# Antibody mutations at the RsfS interface

The target is ribosomal silencing factor RsfS from Dictyoglomus.

Target sequence: MNFLESKEKALRIARIVLEKKAENVIIIDVSQIPGLTDYLVICTGLTNTQRKAIQRSVEEEMEKLGFTPRGIEGREGTGWTLLDYYDLIVHIFSPRAREFYDLESLYENVPKITEF

Starting antibody Fv, numbered sequentially along each chain: VH: EVQLVESGGGLVQPGGSLRLSCAASGFIFSFFGMNWVRQAPGKGLEWVGEIRKKSGKWTTHYAESVKGRFTISRDDSKNSLYLQMNSLKTEDTAVYYCARDVEFKLLALVLGTNDDPWGQGTTVTVSS VL: DIVMTQTPLSLSVTPGQPASISCKSSQSLLNEFGIQFLNWVLQKPGQSPQRLIYEASYRLSGVPDRFSGSGSGTDFTLKISRVEAEDVGVYYCMQSYSPSTFGQGTKLEIK

Co-folded model of the target and the binder:
């Protein structure tokens, strides 16, 4: 069954990345902003190994729910991985890459979900 | 429709001041950094300065040739970018362009903007 | 400031033939995240500038695929696989790693 509201997908993915010990997990609700997606899930993994485990867990959960990504971006060692699921984009950062890209500043006045 | 429109150019004496404006429309202005670029008559492009968000704050940087004399500011409630030019010199004579910034693939993928809008330019002439 | 040096400064090309423009920076434009802070900008006669390429190799929307960018670190190249009449203008490389700077420009003409 593929139907699931975009917010509920974001909440499920946020819980999955948190189970993998991701840090500073937030959801940004961009559904009222013209653009590519409705929700961003942003999290931090401290090591390359942890970031790969987080990515795999997200991919496995979305596959179980019947969702295939539109695209995956980011090379190993760059500290950034992006999983694009159409109405949801997941960003997995190293601490340094998260500070550099600083997506939170871009969206500072946009609703965020930090409890899930 | 994305548009950038510069205004405020004109003739000014050396040592004078002028304020340029850039009106933005067709996109969410507060999401983007902005640049000023100028072109002296018959010359190439010269970057003047930028304003971009860093750590939640709008931060400016300037070319050495204008540092201390020019100030970039913005008013997101008016979708406007400004260039305050003080202590003008004859070498500041140029067409001034504002441009929206797309610097990283990440931002292009997140914001869905793979365009590079530039204004039509406004002419500043510094002559005695 | 980072100095950007373009070669050649002028280029005359028969329609349908390839063109290549080199850009060299006085220091590396590659950061620790794999970003190349190199851009290519075109100014056609009588028009405002337009960016063609960002991050050394990514085309902006509407830029024909006959334009390609390559290079890393300090050495970058813009190639046009088959020059068309509409490609005339001045091509600039621009770095955005530090306070941005432009190269001198390369004037492309059809002969």
């Amino acid at each position: 069954m593929n139907f699931l509201e975009s917010k509920e997908k974001a909440l499920r993915i946020a819980r999955i990345v948190l189970e993998k010990k991701a840090e500073n997990v937030i959801i940004i609700d961009v559904s009222q902003i013209p653009g590519l997606t409705d929700y961003l899930v942003i999290c931090t993994g401290l090591t390359n190994t942890q970031r790969k485990a987080i990515q795999r867990s997200v991919e496995e959960e979305m596959e179980k729910l019947g969702f295939t990504p539109r695209g995956i971006e980011g090379r190993e060692g760059t500290g950034w991985t992006l999983l694009d699921y159409y109405d949801l984009i997941v960003h997995i950062f190293s601490p340094r890459a998260r500070e550099f890209y600083d997506l939170e500043s871009l969206y500072e006045n946009v609703p965020k979900i930090t409890e899930f | 429709e994305v548009q950038l429109v510069e205004s405020g150019g004109g003739l000014v004496q050396p040592g004078g001041s002028l304020r340029l404006s850039c009106a933005a429309s067709g996109f969410i202005f507060s999401f983007f950094g902005m640049n000023w670029v100028r072109q002296a008559p018959g010359k190439g492009l010269e970057w003047v300065g930028e304003i971009r968000k860093k750590s939640g704050k709008w931060t400016t940087h300037y070319a050495e040739s204008v540092k201390g004399r020019f100030t970039i500011s913005r008013d997101d409630s008016k979708n406007s970018l400004y260039l305050q030019m003080n202590s003008l010199k004859t070498e500041d004579t140029a067409v001034y362009y504002c441009a929206r910034d797309v610097e990283f693939k990440l931002l292009a993928l997140v914001l869905g903007t793979n365009d590079d809008p530039w204004g039509q330019g406004t002419t500043v002439t510094v002559s005695s | 400031d980072i100095v950007m040096t373009q070669t050649p400064l002028s280029l005359s090309v028969t329609p349908g033939q390839p063109a290549s423009i080199s850009c060299k920076s006085s220091q590396s434009l590659l950061n620790e995240f794999g970003i190349q802070f190199l851009n290519w900008v075109l100014q056609k006669p009588g028009q405002s500038p337009q960016r063609l390429i960002y991050e050394a190799s990514y085309r902006l929307s509407g830029v024909p695929d006959r334009f390609s960018g390559s290079g890393s670190g300090t050495d970058f190249t813009l190639k046009i696989s088959r020059v068309e009449a509409e490609d005339v203008g001045v091509y600039y490389c621009m770095q955005s790693y530090s306070p941005s700077t432009f190269g001198q420009g390369t004037k492309l003409e059809i002969k």

All structures and binding outcomes here are computed, not measured.

## The loops facing target E73, R75 and S105

In the starting design, VH K105 forms a salt bridge with target E73, and VL G34 grazes target R75. Do VH K105R and VL G34E give the target a stronger partner?

Yes, a stronger partner is predicted, and it becomes the parent, the design on which further mutations are made. VH R105 keeps the bridge, while VL E34 pairs with target R75 and rests against T78. These added contacts may explain the gain, but neither mutation is tested alone.

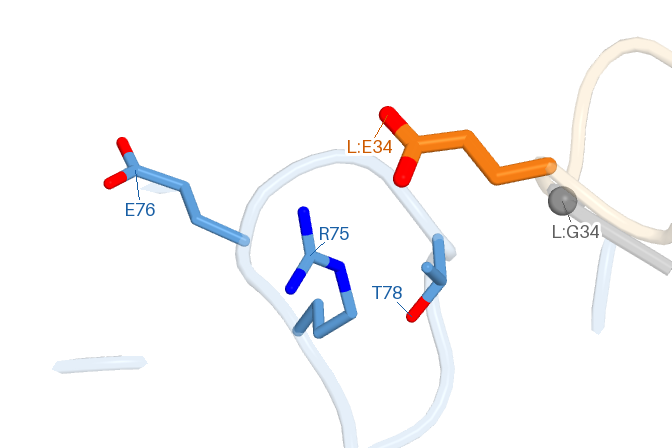
VL G34E is shown with the old residue in gray, the new one in orange, and target R75, E76 and T78 in blue. Only one of the repeated predictions is pictured each time, with dashes for its possible hydrogen bonds; the description keeps to bonds found in a majority of the models.

VH S55 makes a backbone hydrogen bond to target D102, VH R105 pairs with target E73, and VH L106 lies against target E73 and W80. Is a variant with VH S55N, R105K and L106W likely to gain or lose affinity?

It is predicted to lose affinity, so the parent stays. The hydrogen bond and salt bridge survive, and VH W106 reaches target W80, Y101, L103 and L106. The contacts do not explain the loss.

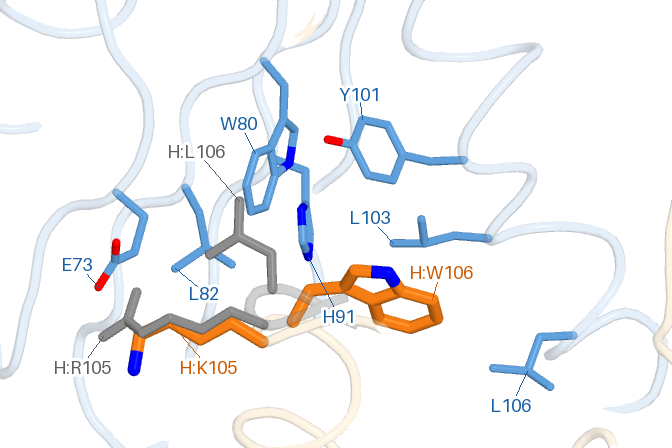
VH L106W and R105K appear near target E73, W80 and Y101, with the old binder laid onto the new pose.

VH K53 hydrogen-bonds to the backbone of target S105, and VH G56 skims target D102, S105 and E108. Does the antibody bind more tightly with VH K53S and G56N?

No, modelled binding is weaker, and both are dropped. Neither new residue holds a steady contact, and VH S55 loses its bond to target D102, suggesting a loosened CDR-H2.

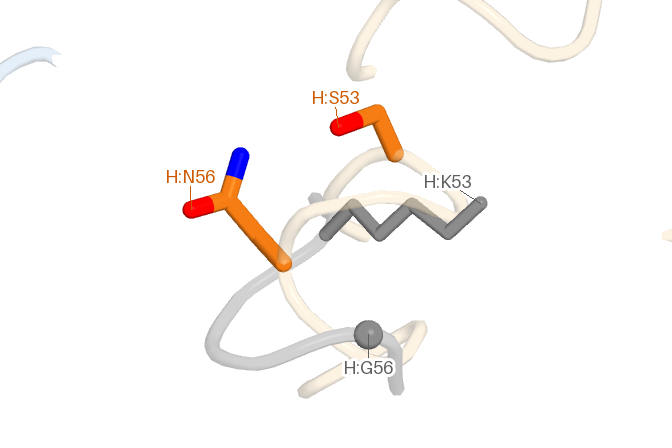
VH K53S and G56N are shown with the old binder laid onto the new pose and no target residue near enough to draw.

VH K54 and G56 both brush target D102, the glycine also skimming target S105 and E108, while VH L109 rests on target E73. Are VH K54I, G56L and L109F deleterious to binding?

No, the set is predicted to be neutral, and the parent is kept. VH I54 remains peripheral, while VH L56 meets target S105 and E108 and makes a backbone hydrogen bond to the serine. VH F109 shifts to target L82 and D84. Gains and losses may cancel.

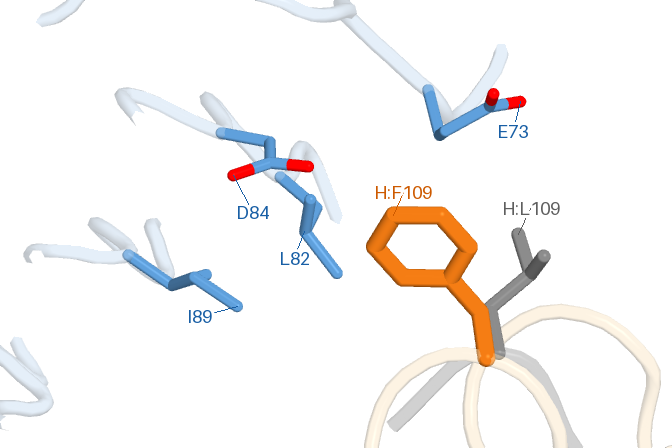
VH L109F is shown with target E73, L82, D84 and I89.

## Target W80 and the helix bearing R96

VH R105 pairs with target E73, VH L106 touches target E73 and W80, and VL F33 covers target R96, A97 and F100. Do VH R105Y, VH L106Y and VL F33W make a stronger partner?

No, a far weaker one is predicted, and the parent stands. The complex cannot be placed reliably, so the new contacts are unknown. Removing a paired charge while adding bulky rings may be responsible.

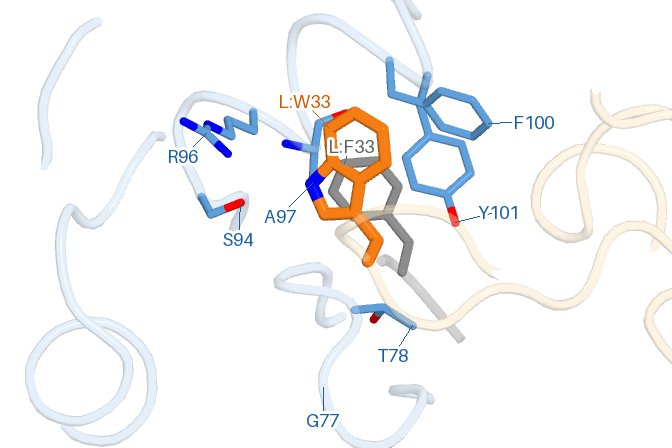
VL F33W is shown with target R96, A97, F100 and Y101.

VH L106 sits against target E73 and W80, VH L111 grazes target L106, and VL E32 forms a salt bridge with target R96. Is affinity likely to rise or fall with VH L106I, VH L111Y and VL E32A?

It is expected to fall, so none is kept. VH I106 retains target W80 and VH Y111 settles against target L106, but VL A32 hardly reaches target R96. The missing salt bridge is a plausible cause.

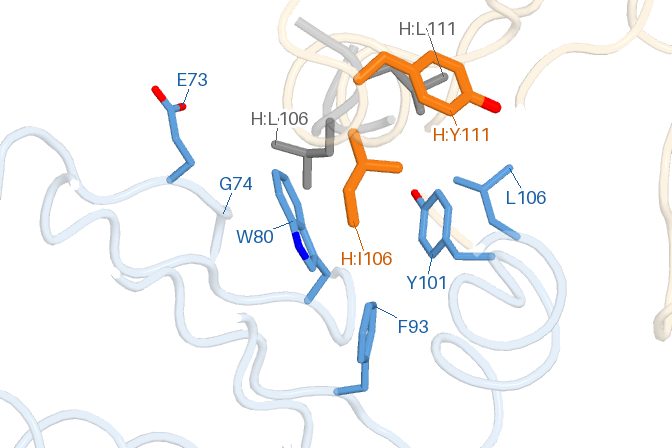
VH L106I and L111Y appear with target E73, W80, Y101 and L106.

VH L106 contacts target E73 and W80, while VH L107 only skims target W80, L103 and L106. Does a variant with VH L106R and L107F bind more tightly than the parent?

No, computed binding is essentially unchanged, and the parent remains. VH R106 still lies against target W80, and VH F107 engages target W80 and L103. Arginine's long side chain may partly substitute for leucine against the tryptophan ring.

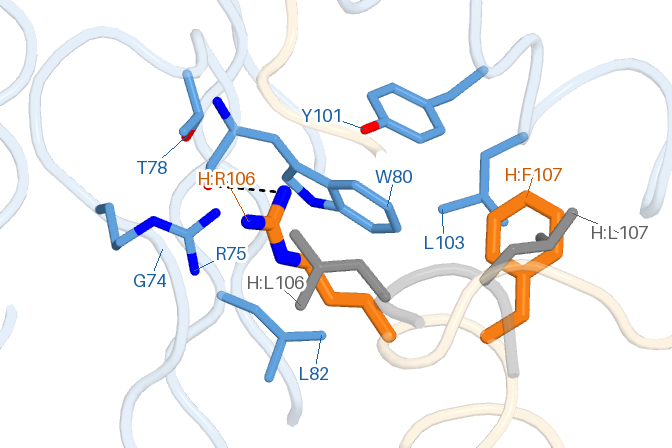
VH L106R and L107F are shown with target W80, Y101 and L103.

## Around target H91 and F100

VH K53 bonds to the backbone of target S105, VH V110 rests on target W80 and L103, and VL Y97 has no lasting target contact. Are VH K53S, VH V110T and VL Y97F deleterious?

No, they are predicted to be advantageous, and all enter the parent. VH T110 nestles against target L40 and hydrogen-bonds to H91, while VH S53 and VL F97 make no steady contact. VH K54 gains a salt bridge with target E108, and VH S55 trades its bond to target D102 for contact with target L106. Threonine may help by offering the histidine a hydroxyl on a valine-sized side chain, though its effect is not isolated.

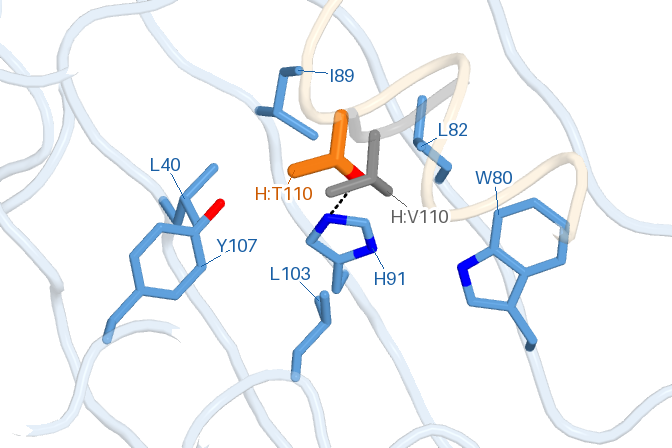
VH V110T is shown among target L40, W80, H91 and L103.

VH E103, VH T113 and VL F37 all lack steady contact with the target. Do VH E103V, VH T113V and VL F37Y give it a stronger partner?

Yes, a stronger partner is predicted, and this becomes the parent. Neither valine engages the target, VL Y37 just brushes target F100, and VH K54 loses its bridge to target E108. Direct contacts leave this gain unexplained.

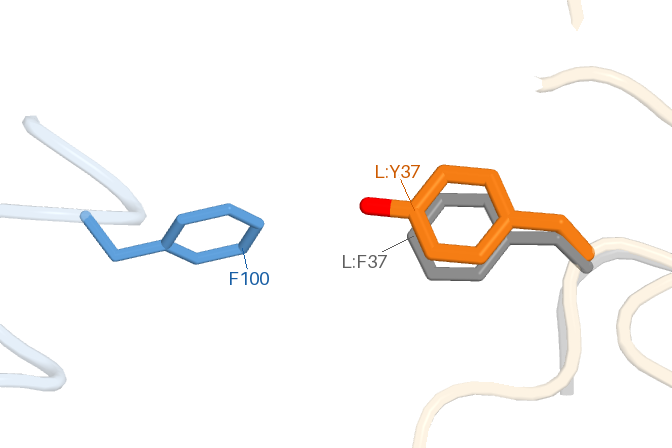
VL F37Y is shown beside target F100.

VH R105 pairs with target E73, and VH T110 fits against target L40, H91 and L103, hydrogen-bonding to the histidine. Is affinity likely to be gained or lost with the reversions VH R105K and T110V?

A large loss is predicted, and the parent stays. VH K105 holds no steady contact, and VH V110 only grazes target H91, L103 and Y107. Lysine does form the bridge in earlier designs, so the missing hydroxyl is a reasonable suspect, although both mutations may contribute.

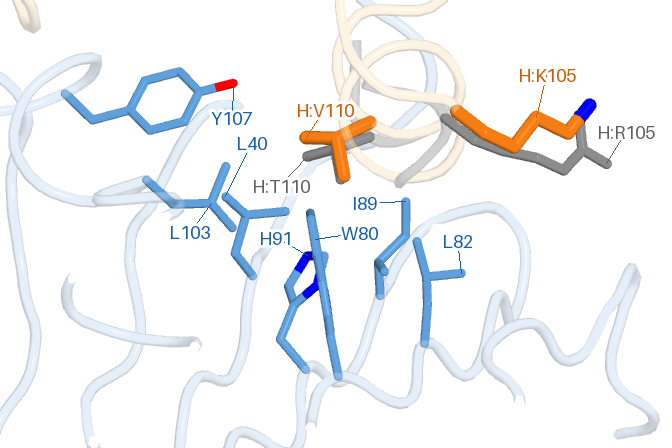
VH T110V and R105K appear with target L40, H91, L103 and Y107.

## The target's outer loops and adjoining strands

VH I28 lightly touches target I33 and P34, while VL E34 pairs with target R75 and rests on T78. Do VH I28V and VL E34L tighten binding?

No, predicted binding is about the same, and neither is adopted. VH V28 meets target P34, and VL L34 keeps target T78 without the salt bridge. VH F31 also picks up target I33, and VH L106 picks up target L103. Either the bridge is dispensable or the added packing may offset its loss.

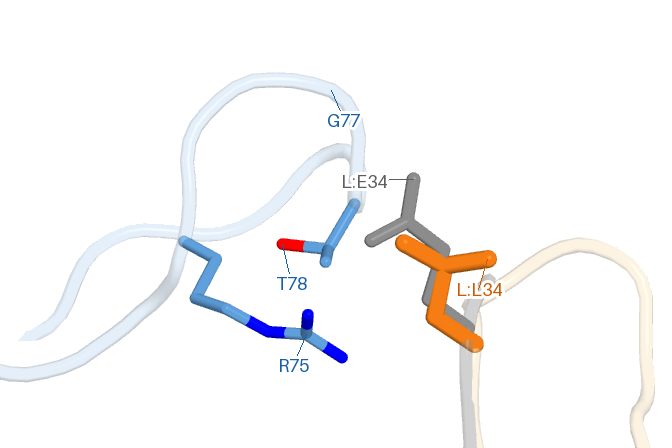
VL E34L is shown with target R75, G77 and T78.

VH F31 lies against target L106 and Y107, VH S55 against target S105, and VH T110 against target L40, H91 and L103. Are VH F31L, S55H and T110A deleterious?

Yes, severely so in the prediction, and they are discarded. VH H55 hydrogen-bonds to target S105 and contacts target L106, but VH L31 scarcely reaches that leucine. VH A110 touches target W80 and has no bond to H91. The smaller side chains at VH 31 and 110 probably give up more than the histidine adds.

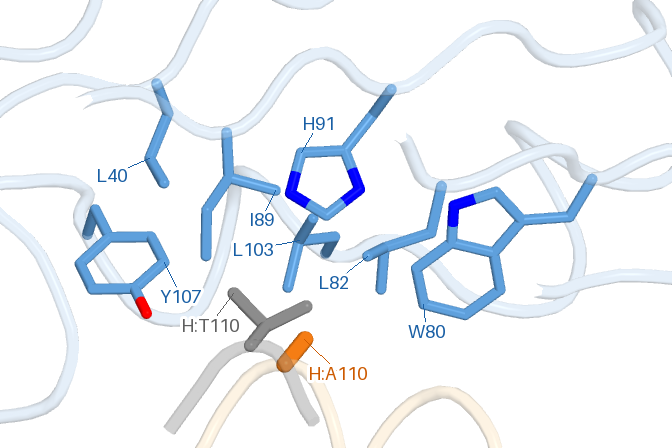
VH T110A is shown with target L40, W80, H91 and L103.

VH L109 rests on target E73, VL E34 engages target R75 and T78, and VL Y37 brushes target F100. Do VH L109P, VL E34G and VL Y37F make a stronger partner?

No, the modelled partner is much weaker, and the parent is retained. VH P109 moves to target L82, VL G34 offers target R75 only a backbone hydrogen bond, and VL F37 loses touch. VH S55 also leaves target S105. Proline may distort CDR-H3, but the VL reversions could share the blame.

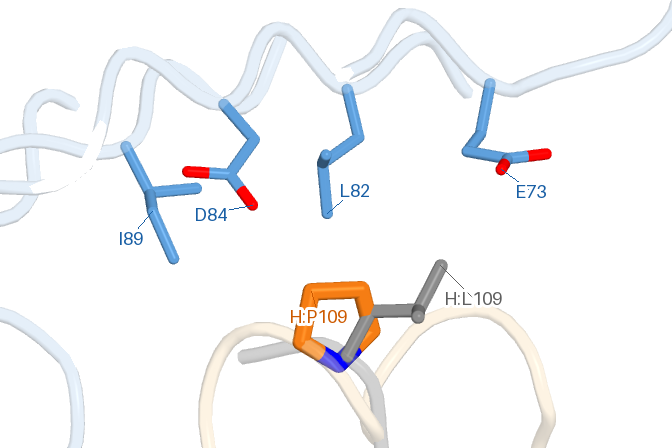
VH L109P appears with target E73, L82, D84 and I89.

VH R105 bridges to target E73, VH G112 grazes target L36, and VL N31 skims target F100. Is a variant with VH R105N, VH G112F and VL N31V likely to gain or lose affinity?

It is expected to lose a great deal, so the parent stands. VH F112 spreads over target L36, T37 and I89, but VH N105 and VL V31 have no steady contacts, and VL E34 slips off target T78. The new packing apparently cannot make up for these losses, which include the salt bridge.

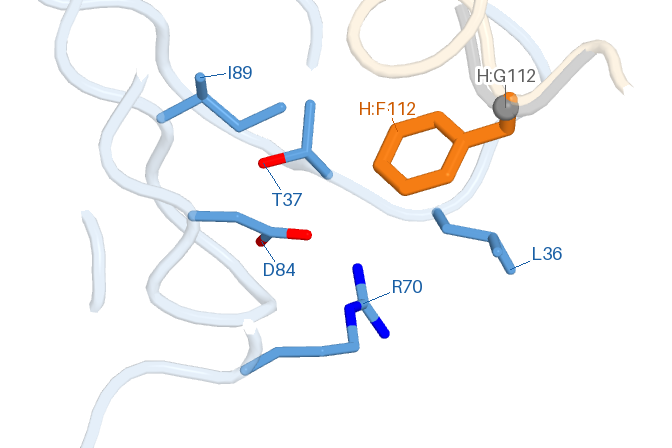
VH G112F is shown with target L36, T37 and I89.

VH K54 lightly touches target E108 and N109, VH T110 hydrogen-bonds to target H91 beside L40 and L103, and VH G112 brushes target L36. Does the antibody bind more tightly with VH K54T, T110L and G112Y?

No, computed binding is far weaker, and none is kept. VH T54 loses contact, and VH Y112 leans on target L36. VH L110 preserves the threonine's packing but cannot make its hydrogen bond. This again suggests that the hydroxyl matters, although replacing VH G112 could also strain the loop.

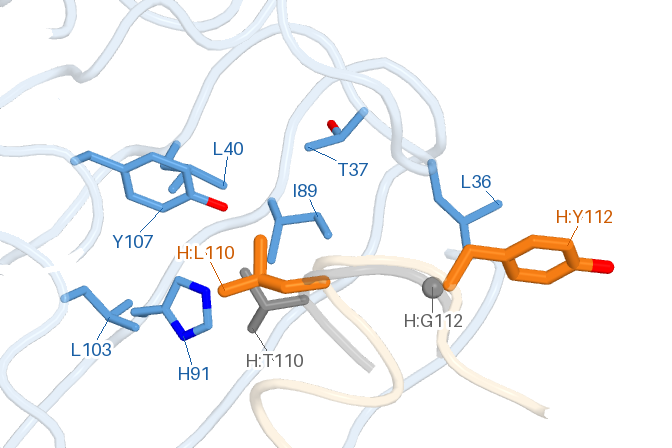
VH T110L and G112Y appear with target L36, L40, H91 and L103.

## The interface as a whole

Which design comes out best? It carries VH K53S, E103V, K105R, V110T and T113V with VL G34E, F37Y and Y97F. It is predicted to bind far better than the starting design, with a confidently modelled interface.

Final sequence: VH: EVQLVESGGGLVQPGGSLRLSCAASGFIFSFFGMNWVRQAPGKGLEWVGEIRSKSGKWTTHYAESVKGRFTISRDDSKNSLYLQMNSLKTEDTAVYYCARDVVFRLLALTLGVNDDPWGQGTTVTVSS VL: DIVMTQTPLSLSVTPGQPASISCKSSQSLLNEFEIQYLNWVLQKPGQSPQRLIYEASYRLSGVPDRFSGSGSGTDFTLKISRVEAEDVGVYYCMQSFSPSTFGQGTKLEIK

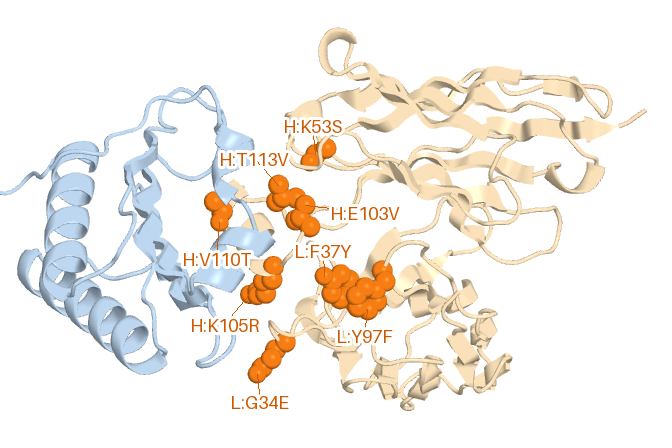
The final complex shows the target in pale blue, the binder in pale orange, and side chains that differ from the start as orange spheres.

What does this target want from a binder? The predictions favor a CDR-H3 with arginine at VH 105 to pair with target E73, and a small, hydroxyl-bearing threonine at VH 110 to bond with target H91 between L40 and L103. Hydrophobic residues surround these polar contacts: VH F104 on target F100 and Y101, VH leucines 106, 107 and 109 on target W80, L106 and E73 respectively, and VH F31 on target L106 and Y107.

In the favored design, VL F33 and I35 cover the helical patch around target F100, and VL glutamates 32 and 34 face target R96 and R75. The charge at VL 34 appears the more negotiable.

The predictions disfavor sets that replace VH R105 or T110, remove the charge of VL E32, or introduce proline at VH 109 or aromatic rings at VH 106 or 112. Because every trial combines mutations, these preferences for individual positions remain inferences. Added bulk often makes new contacts here without improving predicted binding.